# Substitutions in a nanobody directed at an arylsulfate sulfotransferase-like protein

The target is an arylsulfate sulfotransferase-like protein from Alphaproteobacteria, possibly a single domain of it. The binder is a nanobody (VHH) of 117 residues, numbered sequentially rather than by an antibody scheme.

Target sequence: MSLVKRSLTLKGHRTSLALEPEFWQVLDETARSRKASLASVVDAIDGERPPEQALSSAVRVWVIRTLRRAART

Starting binder: QVQLQESGGGLVQAGGSLRLSCAASGSTSGIPLMGWYRQAPGKQRELVAVILAGVTIYADSVKGRFTISRDNAKNTVYLQMDSLRPEDTAVYYCNAISALKGPKSYWGQGTQVTVSS

Folding the sequences together gives this model.
């Protein structure tokens, strides 16, 4: 799968994030269900990640864990 | 609906290897997340490994010994298990989670893995 790039404003800074489409789908659905912007969802993930972890990695892990929780596996 | 069929379980000596397979059939479009869980007698089912779009997460107890992979053309997920230990003895279950129209979890019947000392 090719990566899809989107630009987001996080804490006043433009950030480019490239993810596989499956990850964007879950992020978009999460933002919609929480009545929040995509940027605010990603911003929360960014603020919680360890400093050594790339944002794209943190987002991917978060998406996987969120799907598992929602499916109550 | 999705049906999952595991194979590859069996009896192996400690230090040995096994490769589990799980073939998905049925309505398989839009199933991004697949993985393996295991349950030993008297214990709760625990995560072993999951994979989504090439991204993997492993339980700490299996890191470096187990490798999950997926063949999208065959809708099949694999678990290569190396350096097996007696504590890896469990029923291993394949799992798939659909992302569409609310997440839904599908489970296989399980395959027994027994590691003798």
């Amino acid at each position: 799968m090719s990566l899809v790039k989107r630009s987001l404003t996080l804490k006043g800074h433009r950030t480019s994030l490239a993810l596989e489409p499956e990850f964007w789908q879950v992020l978009d659905e999460t933002a919609r269900s929480r009545k929040a912007s995509l940027a605010s969802v990603v911003d929360a993930i960014d603020g919680e990640r360890p400093p050594e972890q790339a944002l794209s990695s943190a987002v991917r892990v978060w998406v996987i864990r969120t799907l598992r929780r929602a499916a109550r596996t | 609906q999705v049906q999952l069929q595991e194979s590859g379980g069996g009896l192996v000596q400690a230090g040995g290897s096994l490769r589990l397979s799980c073939a998905a059939s049925g309505s398989t479009s839009g199933i991004p997340l697949m993985g393996w869980y295991r349950q030993a007698p008297g214990k709760q089912r625990e995560l072993v490994a999951v994979i989504l779009a090439g991204v993997t997460i492993y339980a700490d107890s299996v890191k470096g010994r187990f490798t999950i992979s997926r063949d999208n053309a065959k809708n099949t997920v694999y678990l290569q298990m190396d350096s097996l230990r007696p504590e890896d003895t469990a029923v291993y279950y394949c799992n798939a989670i659909s992302a569409l129209k609310g997440p839904k979890s599908y489970w296989g019947q399980g395959t027994q893995v027994t590691v003798s000392s």

The site is mostly helical. One stretch of the target presents the acidic Glu20 and Glu22 beside Phe23, while another presents the hydrophobic Ile64 and Leu67 among basic residues such as Arg60 and Arg68.

All structures and outcomes here are computed, and none has been measured. Each step is compared with the parent, the best design up to that point.

## 1. Leu52Ile

Bearing the Leu52Ile substitution, the binder is predicted to bind with about unchanged strength. In CDR2, either isomer rests against target Glu22, Phe23 and Ile64. A few contacts shift elsewhere, but this patch appears to accept different branching at the same hydrophobic volume. The parent keeps leucine.

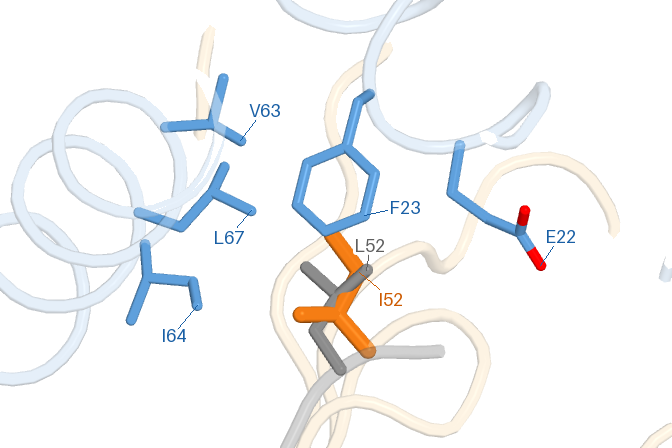
Leu52Ile, with the old side chain in gray, the new in orange, and target residues including Glu22, Phe23 and Ile64 in blue. In every panel, a dashed line is a polar contact in that particular model; the discussion ignores those that don't recur across predictions.

## 2. Ile57Glu

The Ile57Glu variant is predicted to bind better and becomes the parent. This CDR2 position gives up nonpolar contact with target Val61 and Ile64 for a salt bridge to target Arg68, which loses its hydrogen bond to binder Tyr37. Pairing with the arginine's positive charge plausibly outweighs those losses.

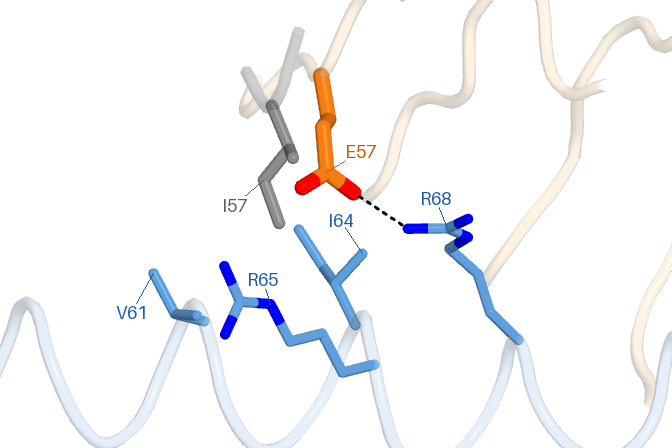
Ile57Glu with target Val61, Ile64, Arg65 and Arg68.

## 3. Leu52Tyr + Asn95Met + Ile97Val

If the binder is given Leu52Tyr + Asn95Met + Ile97Val, it is expected to bind far worse. In the parent, Leu52 covers the target's Phe23 patch, while in CDR3 Ile97 meets target Leu67, Ala70 and Ala71, and Asn95 only grazes Ala71. The variant cannot be placed reliably on the target, so no contacts identify the cause. All three substitutions are discarded.

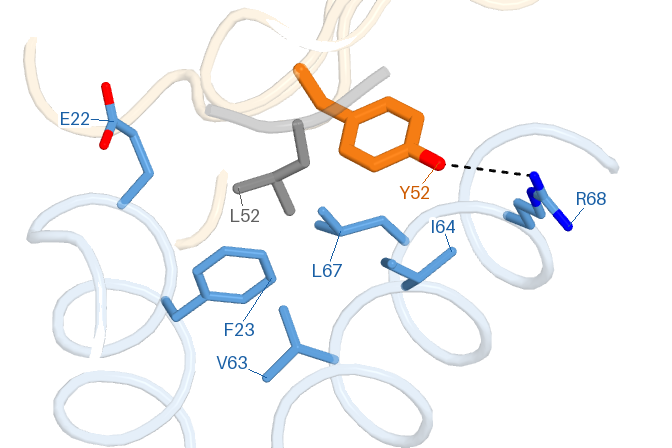
Leu52Tyr with target residues including Glu22, Phe23, Ile64 and Leu67.

## 4. Leu52Val + Gly54Glu + Glu57Asp

Calculations indicate that Leu52Val + Gly54Glu + Glu57Asp disfavors complex formation, and the parent stands. All three lie in CDR2. Val52 keeps target Phe23 but loses Glu22 and Ile64, Glu54 finds target Met1 where glycine has no steady partner, and Asp57 still pairs with target Arg68. Thinner packing at position 52 is a possible cause, though it is not isolated.

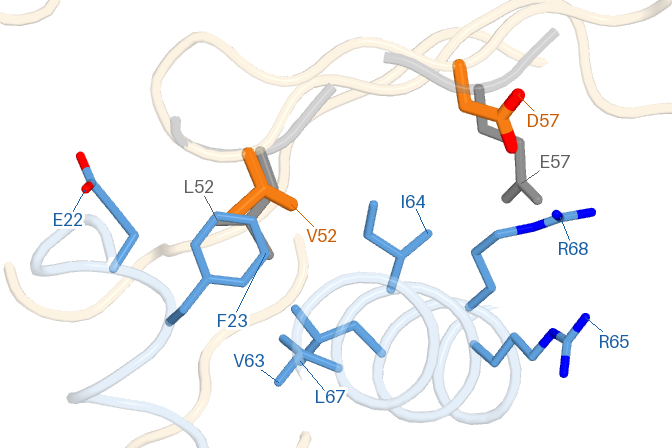
Leu52Val and Glu57Asp with target residues including Phe23, Ile64 and Arg68.

## 5. Gly102Asn

When Gly102Asn is introduced, the modelled complex is about as tight as before. In CDR3, the glycine backbone hydrogen-bonds to target Glu29, whereas asparagine makes no lasting contact. Target Arg68 also exchanges its salt bridge with binder Glu57 for contacts with binder Tyr37 and Ile97. Gains and losses may cancel, and glycine stays.

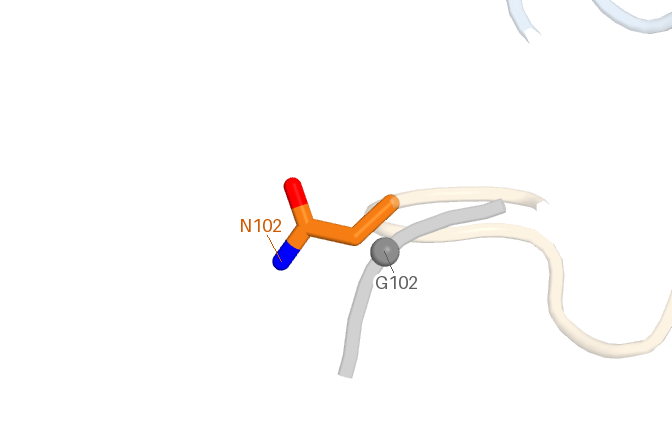
Gly102Asn, with the old binder laid onto the new pose and no target residue near enough to draw.

## 6. Ala53Ile

Bearing Ala53Ile, the binder is predicted to bind far less strongly. The CDR2 alanine lies against target Glu20 and Glu22. Isoleucine keeps both and adds target Phe23, but binder Val55 loses its hold on that ring. A branched side chain may crowd the loop, although this modest exchange hardly explains so large a loss. Alanine is retained.

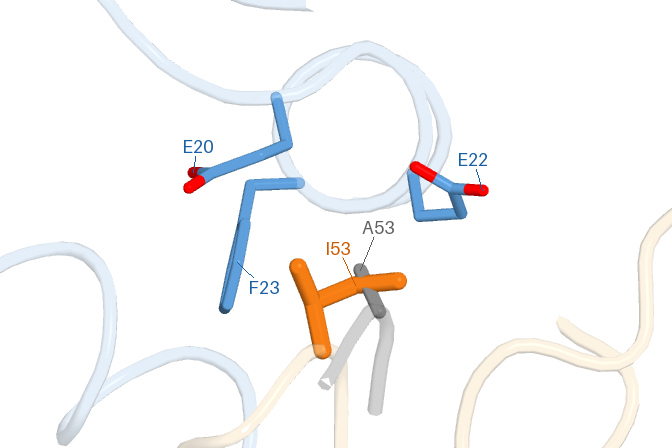
Ala53Ile with target Glu20, Glu22 and Phe23.

## 7. Gly102Val

The Gly102Val variant is expected to bind worse and is dropped. As with asparagine, the backbone hydrogen bond to target Glu29 disappears, along with binder Glu57's salt bridge to target Arg68. The contacts do not show why valine fares worse than asparagine. Possibly its β-branch resists a backbone shape that the other two residues allow.

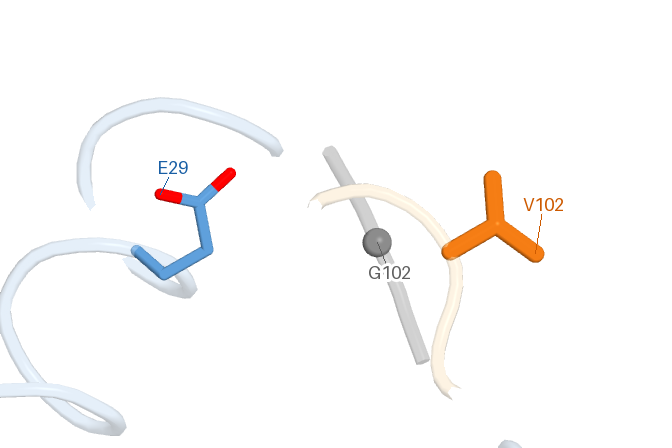
Gly102Val with target Glu29.

## 8. Pro32Leu + Val55Tyr + Pro103Leu

Given Pro32Leu + Val55Tyr + Pro103Leu, the binder is predicted to bind better, and all three are carried forward. In CDR1, position 32 keeps target Leu67 and trades Val26 for Glu22. In CDR2, valine touches target Phe23 and Ile64, whereas tyrosine lies along Phe23, Glu20 and Arg60 and hydrogen-bonds to both charged residues. In CDR3, position 103 extends from target Leu67 to Ala70 as well. A ring with a polar tip seems suited to this mixed surface, but the gain belongs to the set.

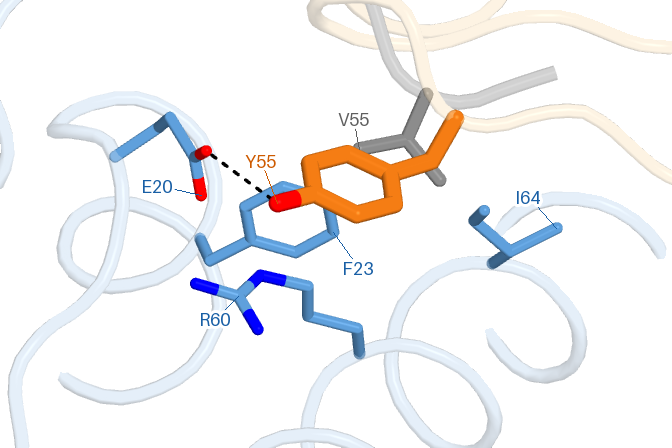
Val55Tyr with target Glu20, Phe23, Arg60 and Ile64.

## 9. Val50Ile + Glu57Trp + Leu103Trp

By calculation, Val50Ile + Glu57Trp + Leu103Trp disfavors the complex, so the set is rejected. In CDR2, position 50 stays against target Arg68. The parent's Glu57 now forms salt bridges with both target Arg65 and Arg68, but Trp57 retains only the contact with Ile64. Trp103 spreads onto target Val26, Glu29 and Thr66. The broader packing may fail to repay the lost charge pairing.

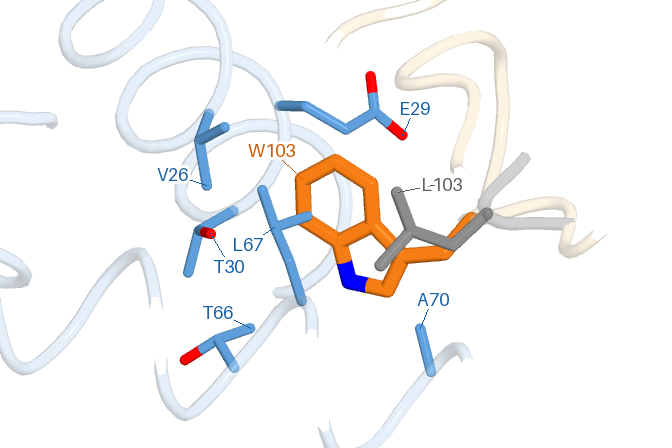
Leu103Trp with target residues including Val26, Glu29, Thr66, Leu67 and Ala70.

## 10. Leu52Val + Tyr55Val + Glu57Asp

When Leu52Val + Tyr55Val + Glu57Asp is introduced, the predicted complex is weaker. Each of these CDR2 side chains shrinks. Val52 trades target Glu22 for Leu67, Val55 cannot make the hydrogen bonds to target Glu20 and Arg60, and Asp57 pairs with target Arg68 but misses Arg65. Reduced reach is a reasonable explanation for the group, and the parent is unchanged.

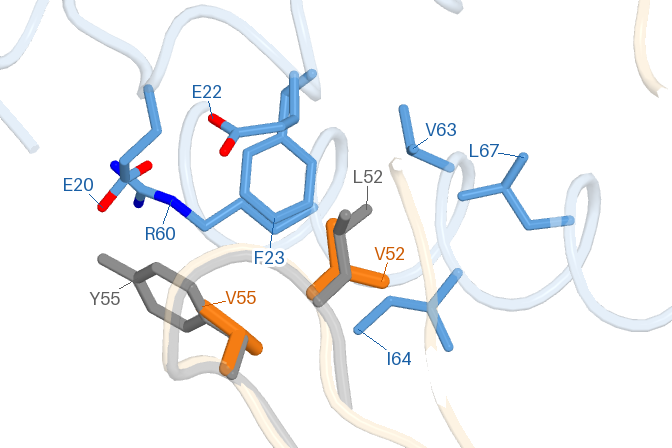
Leu52Val and Tyr55Val with target residues including Glu20, Phe23, Arg60 and Ile64.

## 11. Leu33Trp

Bearing Leu33Trp, the binder is computed to bind far less strongly. The CDR1 leucine fits against target Ile64, Leu67 and Arg68. Tryptophan loses Ile64, while binder Val50 and Glu57 lose their packing against target Arg68 and Ile64, respectively. The indole is probably too bulky for this spot, and leucine remains.

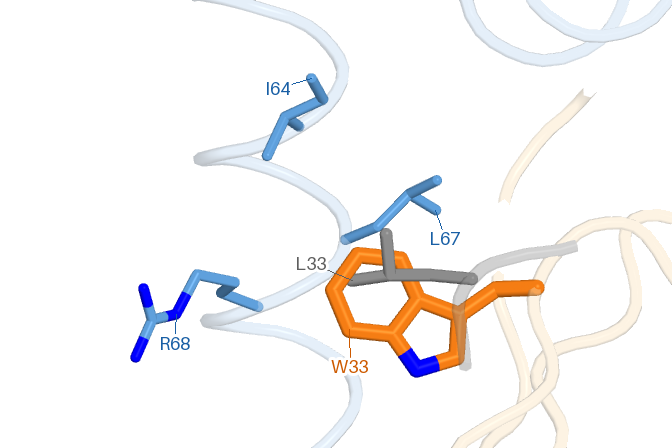
Leu33Trp with target Ile64, Leu67 and Arg68.

## 12. Tyr55Glu

The Tyr55Glu variant brings no clear predicted gain or loss. Glutamate gives up the hydrogen bonds to target Glu20 and Arg60, yet still lies against Phe23 and Arg60 and adds Ile64. Those bonds therefore seem dispensable, perhaps because packing and a negative charge near the arginine compensate. The parent keeps tyrosine.

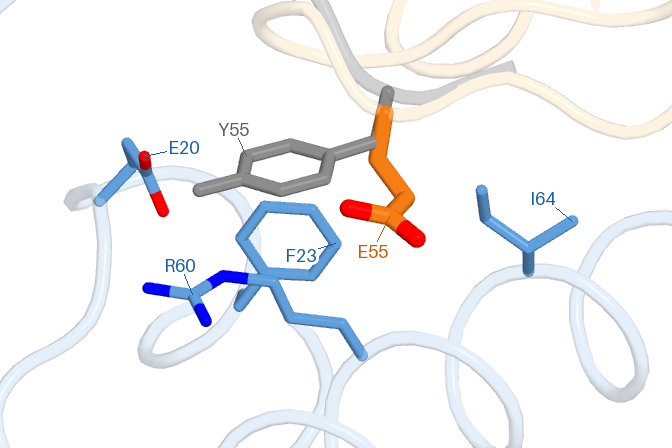
Tyr55Glu with target Glu20, Phe23, Arg60 and Ile64.

## 13. Leu32Met + Leu52Arg + Ala53Pro

If given Leu32Met + Leu52Arg + Ala53Pro, the binder is predicted to bind far worse. The parent's residues together cover target Glu20, Glu22, Phe23, Ile64 and Leu67, but no dependable arrangement emerges for the variant. A charge on the hydrophobic patch or a proline constraining CDR2 could be responsible, though neither is tested alone. The set is discarded.

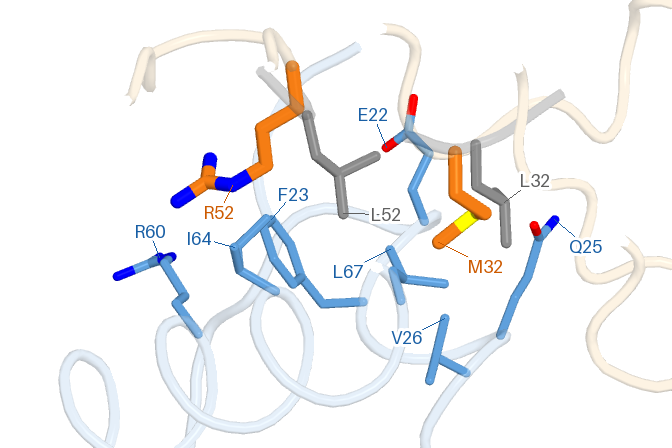
Leu52Arg and Leu32Met with target residues including Glu22, Phe23, Ile64 and Leu67.

## 14. Leu52Ser

Calculations indicate that Leu52Ser strongly disfavors complex formation. Serine loses target Glu22 and only brushes Phe23 and Ile64, and binder Tyr55 parts from target Glu20. This lone substitution suggests that the patch needs the nonpolar bulk that a small hydroxyl side chain lacks. Leucine is kept.

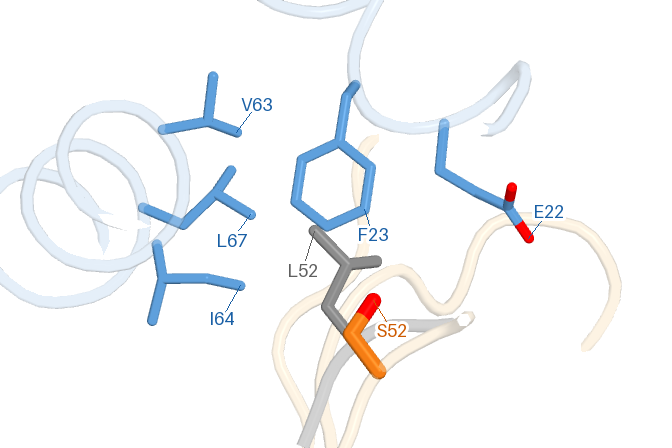
Leu52Ser with target residues including Glu22, Phe23 and Ile64.

## 15. Ser105Leu

When Ser105Leu is introduced, the modelled complex is weaker. The CDR3 serine scarcely reaches target Ala70 and Ala71. Leucine packs against both, but binder Leu32, Leu33 and Ile97 lose target Leu67, Ile64 and Ala70, respectively. Added bulk here may unsettle the fit elsewhere, and serine stays.

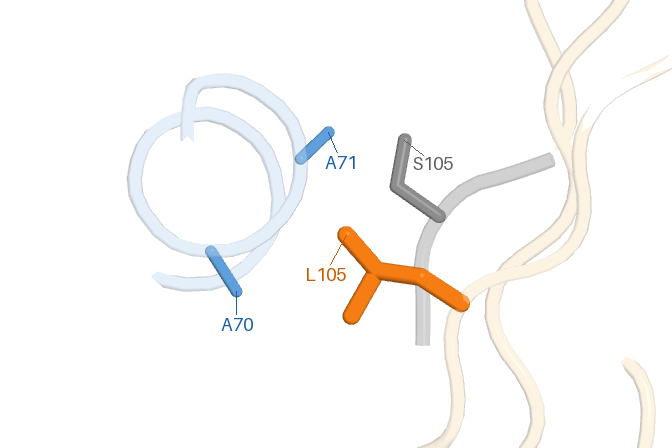
Ser105Leu with target Ala70 and Ala71.

## 16. Ala99Leu

Bearing Ala99Leu, the binder is predicted to bind more strongly and becomes the parent. The CDR3 alanine just skims target Gln25, whereas leucine rests against Gln25 and Glu29 with no contact lost elsewhere. Both polar residues have methylene groups that a longer aliphatic side chain can plausibly cover.

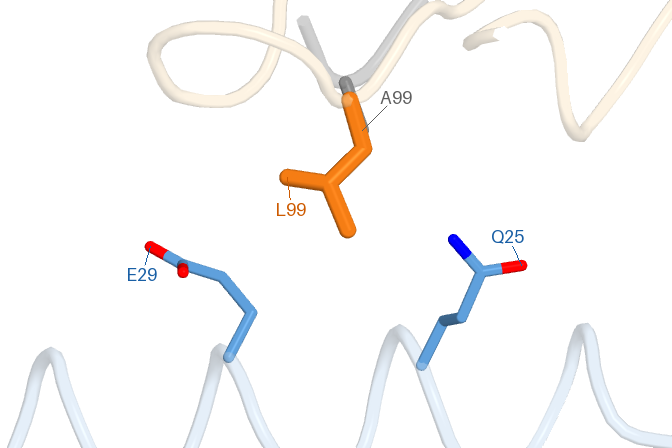
Ala99Leu with target Gln25 and Glu29.

## 17. Leu99Gln

The Leu99Gln variant is expected to bind about equally well, so leucine is retained. Glutamine keeps target Glu29 but lets go of Gln25. Taken with the alanine result, this suggests that reach matters more than strict hydrophobicity here.

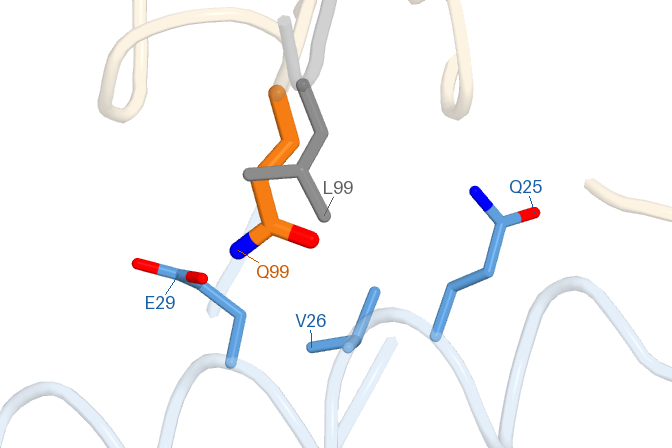
Leu99Gln with target Gln25, Val26 and Glu29.

## 18. Ser105Met

If the binder is given Ser105Met, it is expected to bind worse. Methionine turns serine's glancing contact with target Ala71 into packing, and the backbone of binder Leu99 gains a hydrogen bond to target Gln25. However, binder Tyr37, Glu57 and Ile97 lose target Ala71, Ile64 and Ala70, respectively. As with leucine, a larger residue appears to displace existing contacts, and serine again stays.

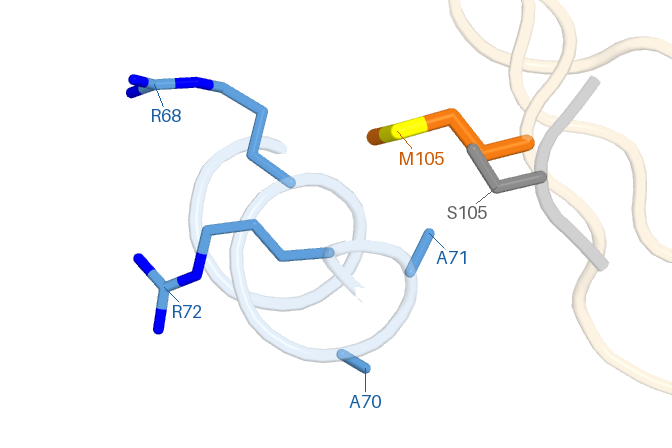
Ser105Met with target Arg68, Ala70, Ala71 and Arg72.

## 19. Leu52Ile

Calculations indicate that Leu52Ile, made in the current parent, is roughly neutral toward complex formation. Isoleucine again preserves the contacts with target Glu22, Phe23 and Ile64, while binder Leu33 slips from Ile64. The isomers seem interchangeable in both backgrounds, and the parent stands.

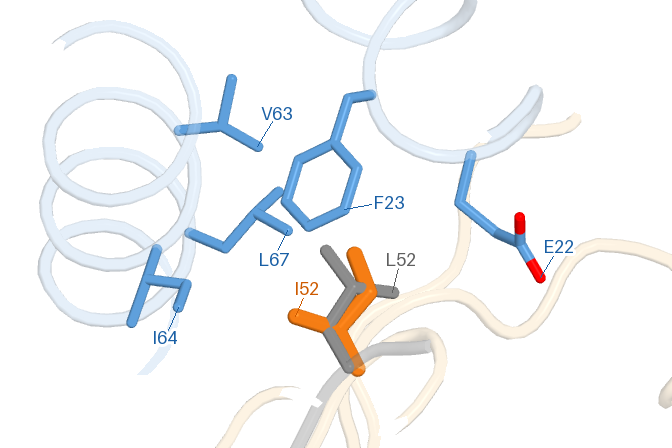
Leu52Ile with target Glu22, Phe23, Val63, Ile64 and Leu67.

## The resulting design and the target's preferences

The best design arises in step 16 and carries Pro32Leu + Val55Tyr + Ile57Glu + Ala99Leu + Pro103Leu. It is predicted to bind far better than the starting binder, and its interface is modelled with confidence.

Final binder: QVQLQESGGGLVQAGGSLRLSCAASGSTSGILLMGWYRQAPGKQRELVAVILAGYTEYADSVKGRFTISRDNAKNTVYLQMDSLRPEDTAVYYCNAISLLKGLKSYWGQGTQVTVSS

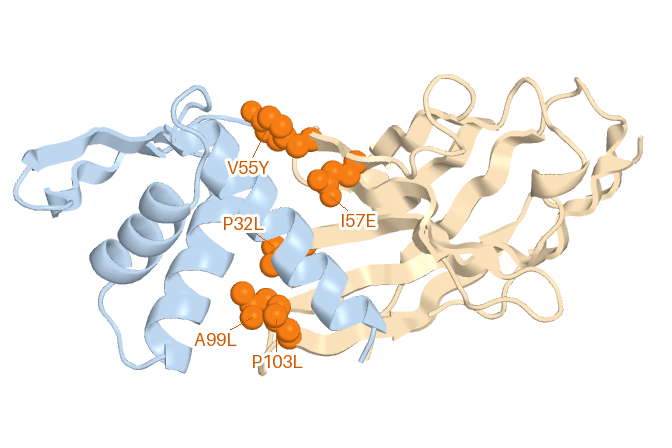
The whole final complex, with the target pale blue, the binder pale orange, and side chains that differ from the start as orange spheres.

The predictions favor a closely fitted aliphatic center: leucine or isoleucine at binder position 52 against target Phe23 and Ile64, and leucine at 33 against target Ile64, Leu67 and Arg68. Beside it, they favor glutamate at 57, within reach of target Arg65 and Arg68, and a residue longer than alanine at 99, either leucine or glutamine, against target Glu29. Binder Leu32, Tyr55 and Leu103 help as a group, although glutamate serves about as well at 55.

They also favor leaving binder Ala53 and Ser105 small, and keeping glycine at 102, where asparagine is tolerated but valine is not. The largest predicted losses from single substitutions come from serine at 52, isoleucine at 53 and tryptophan at 33. The changes to avoid are thus those that strip hydrophobic volume from the center or add bulk at the expense of a neighbor's contact.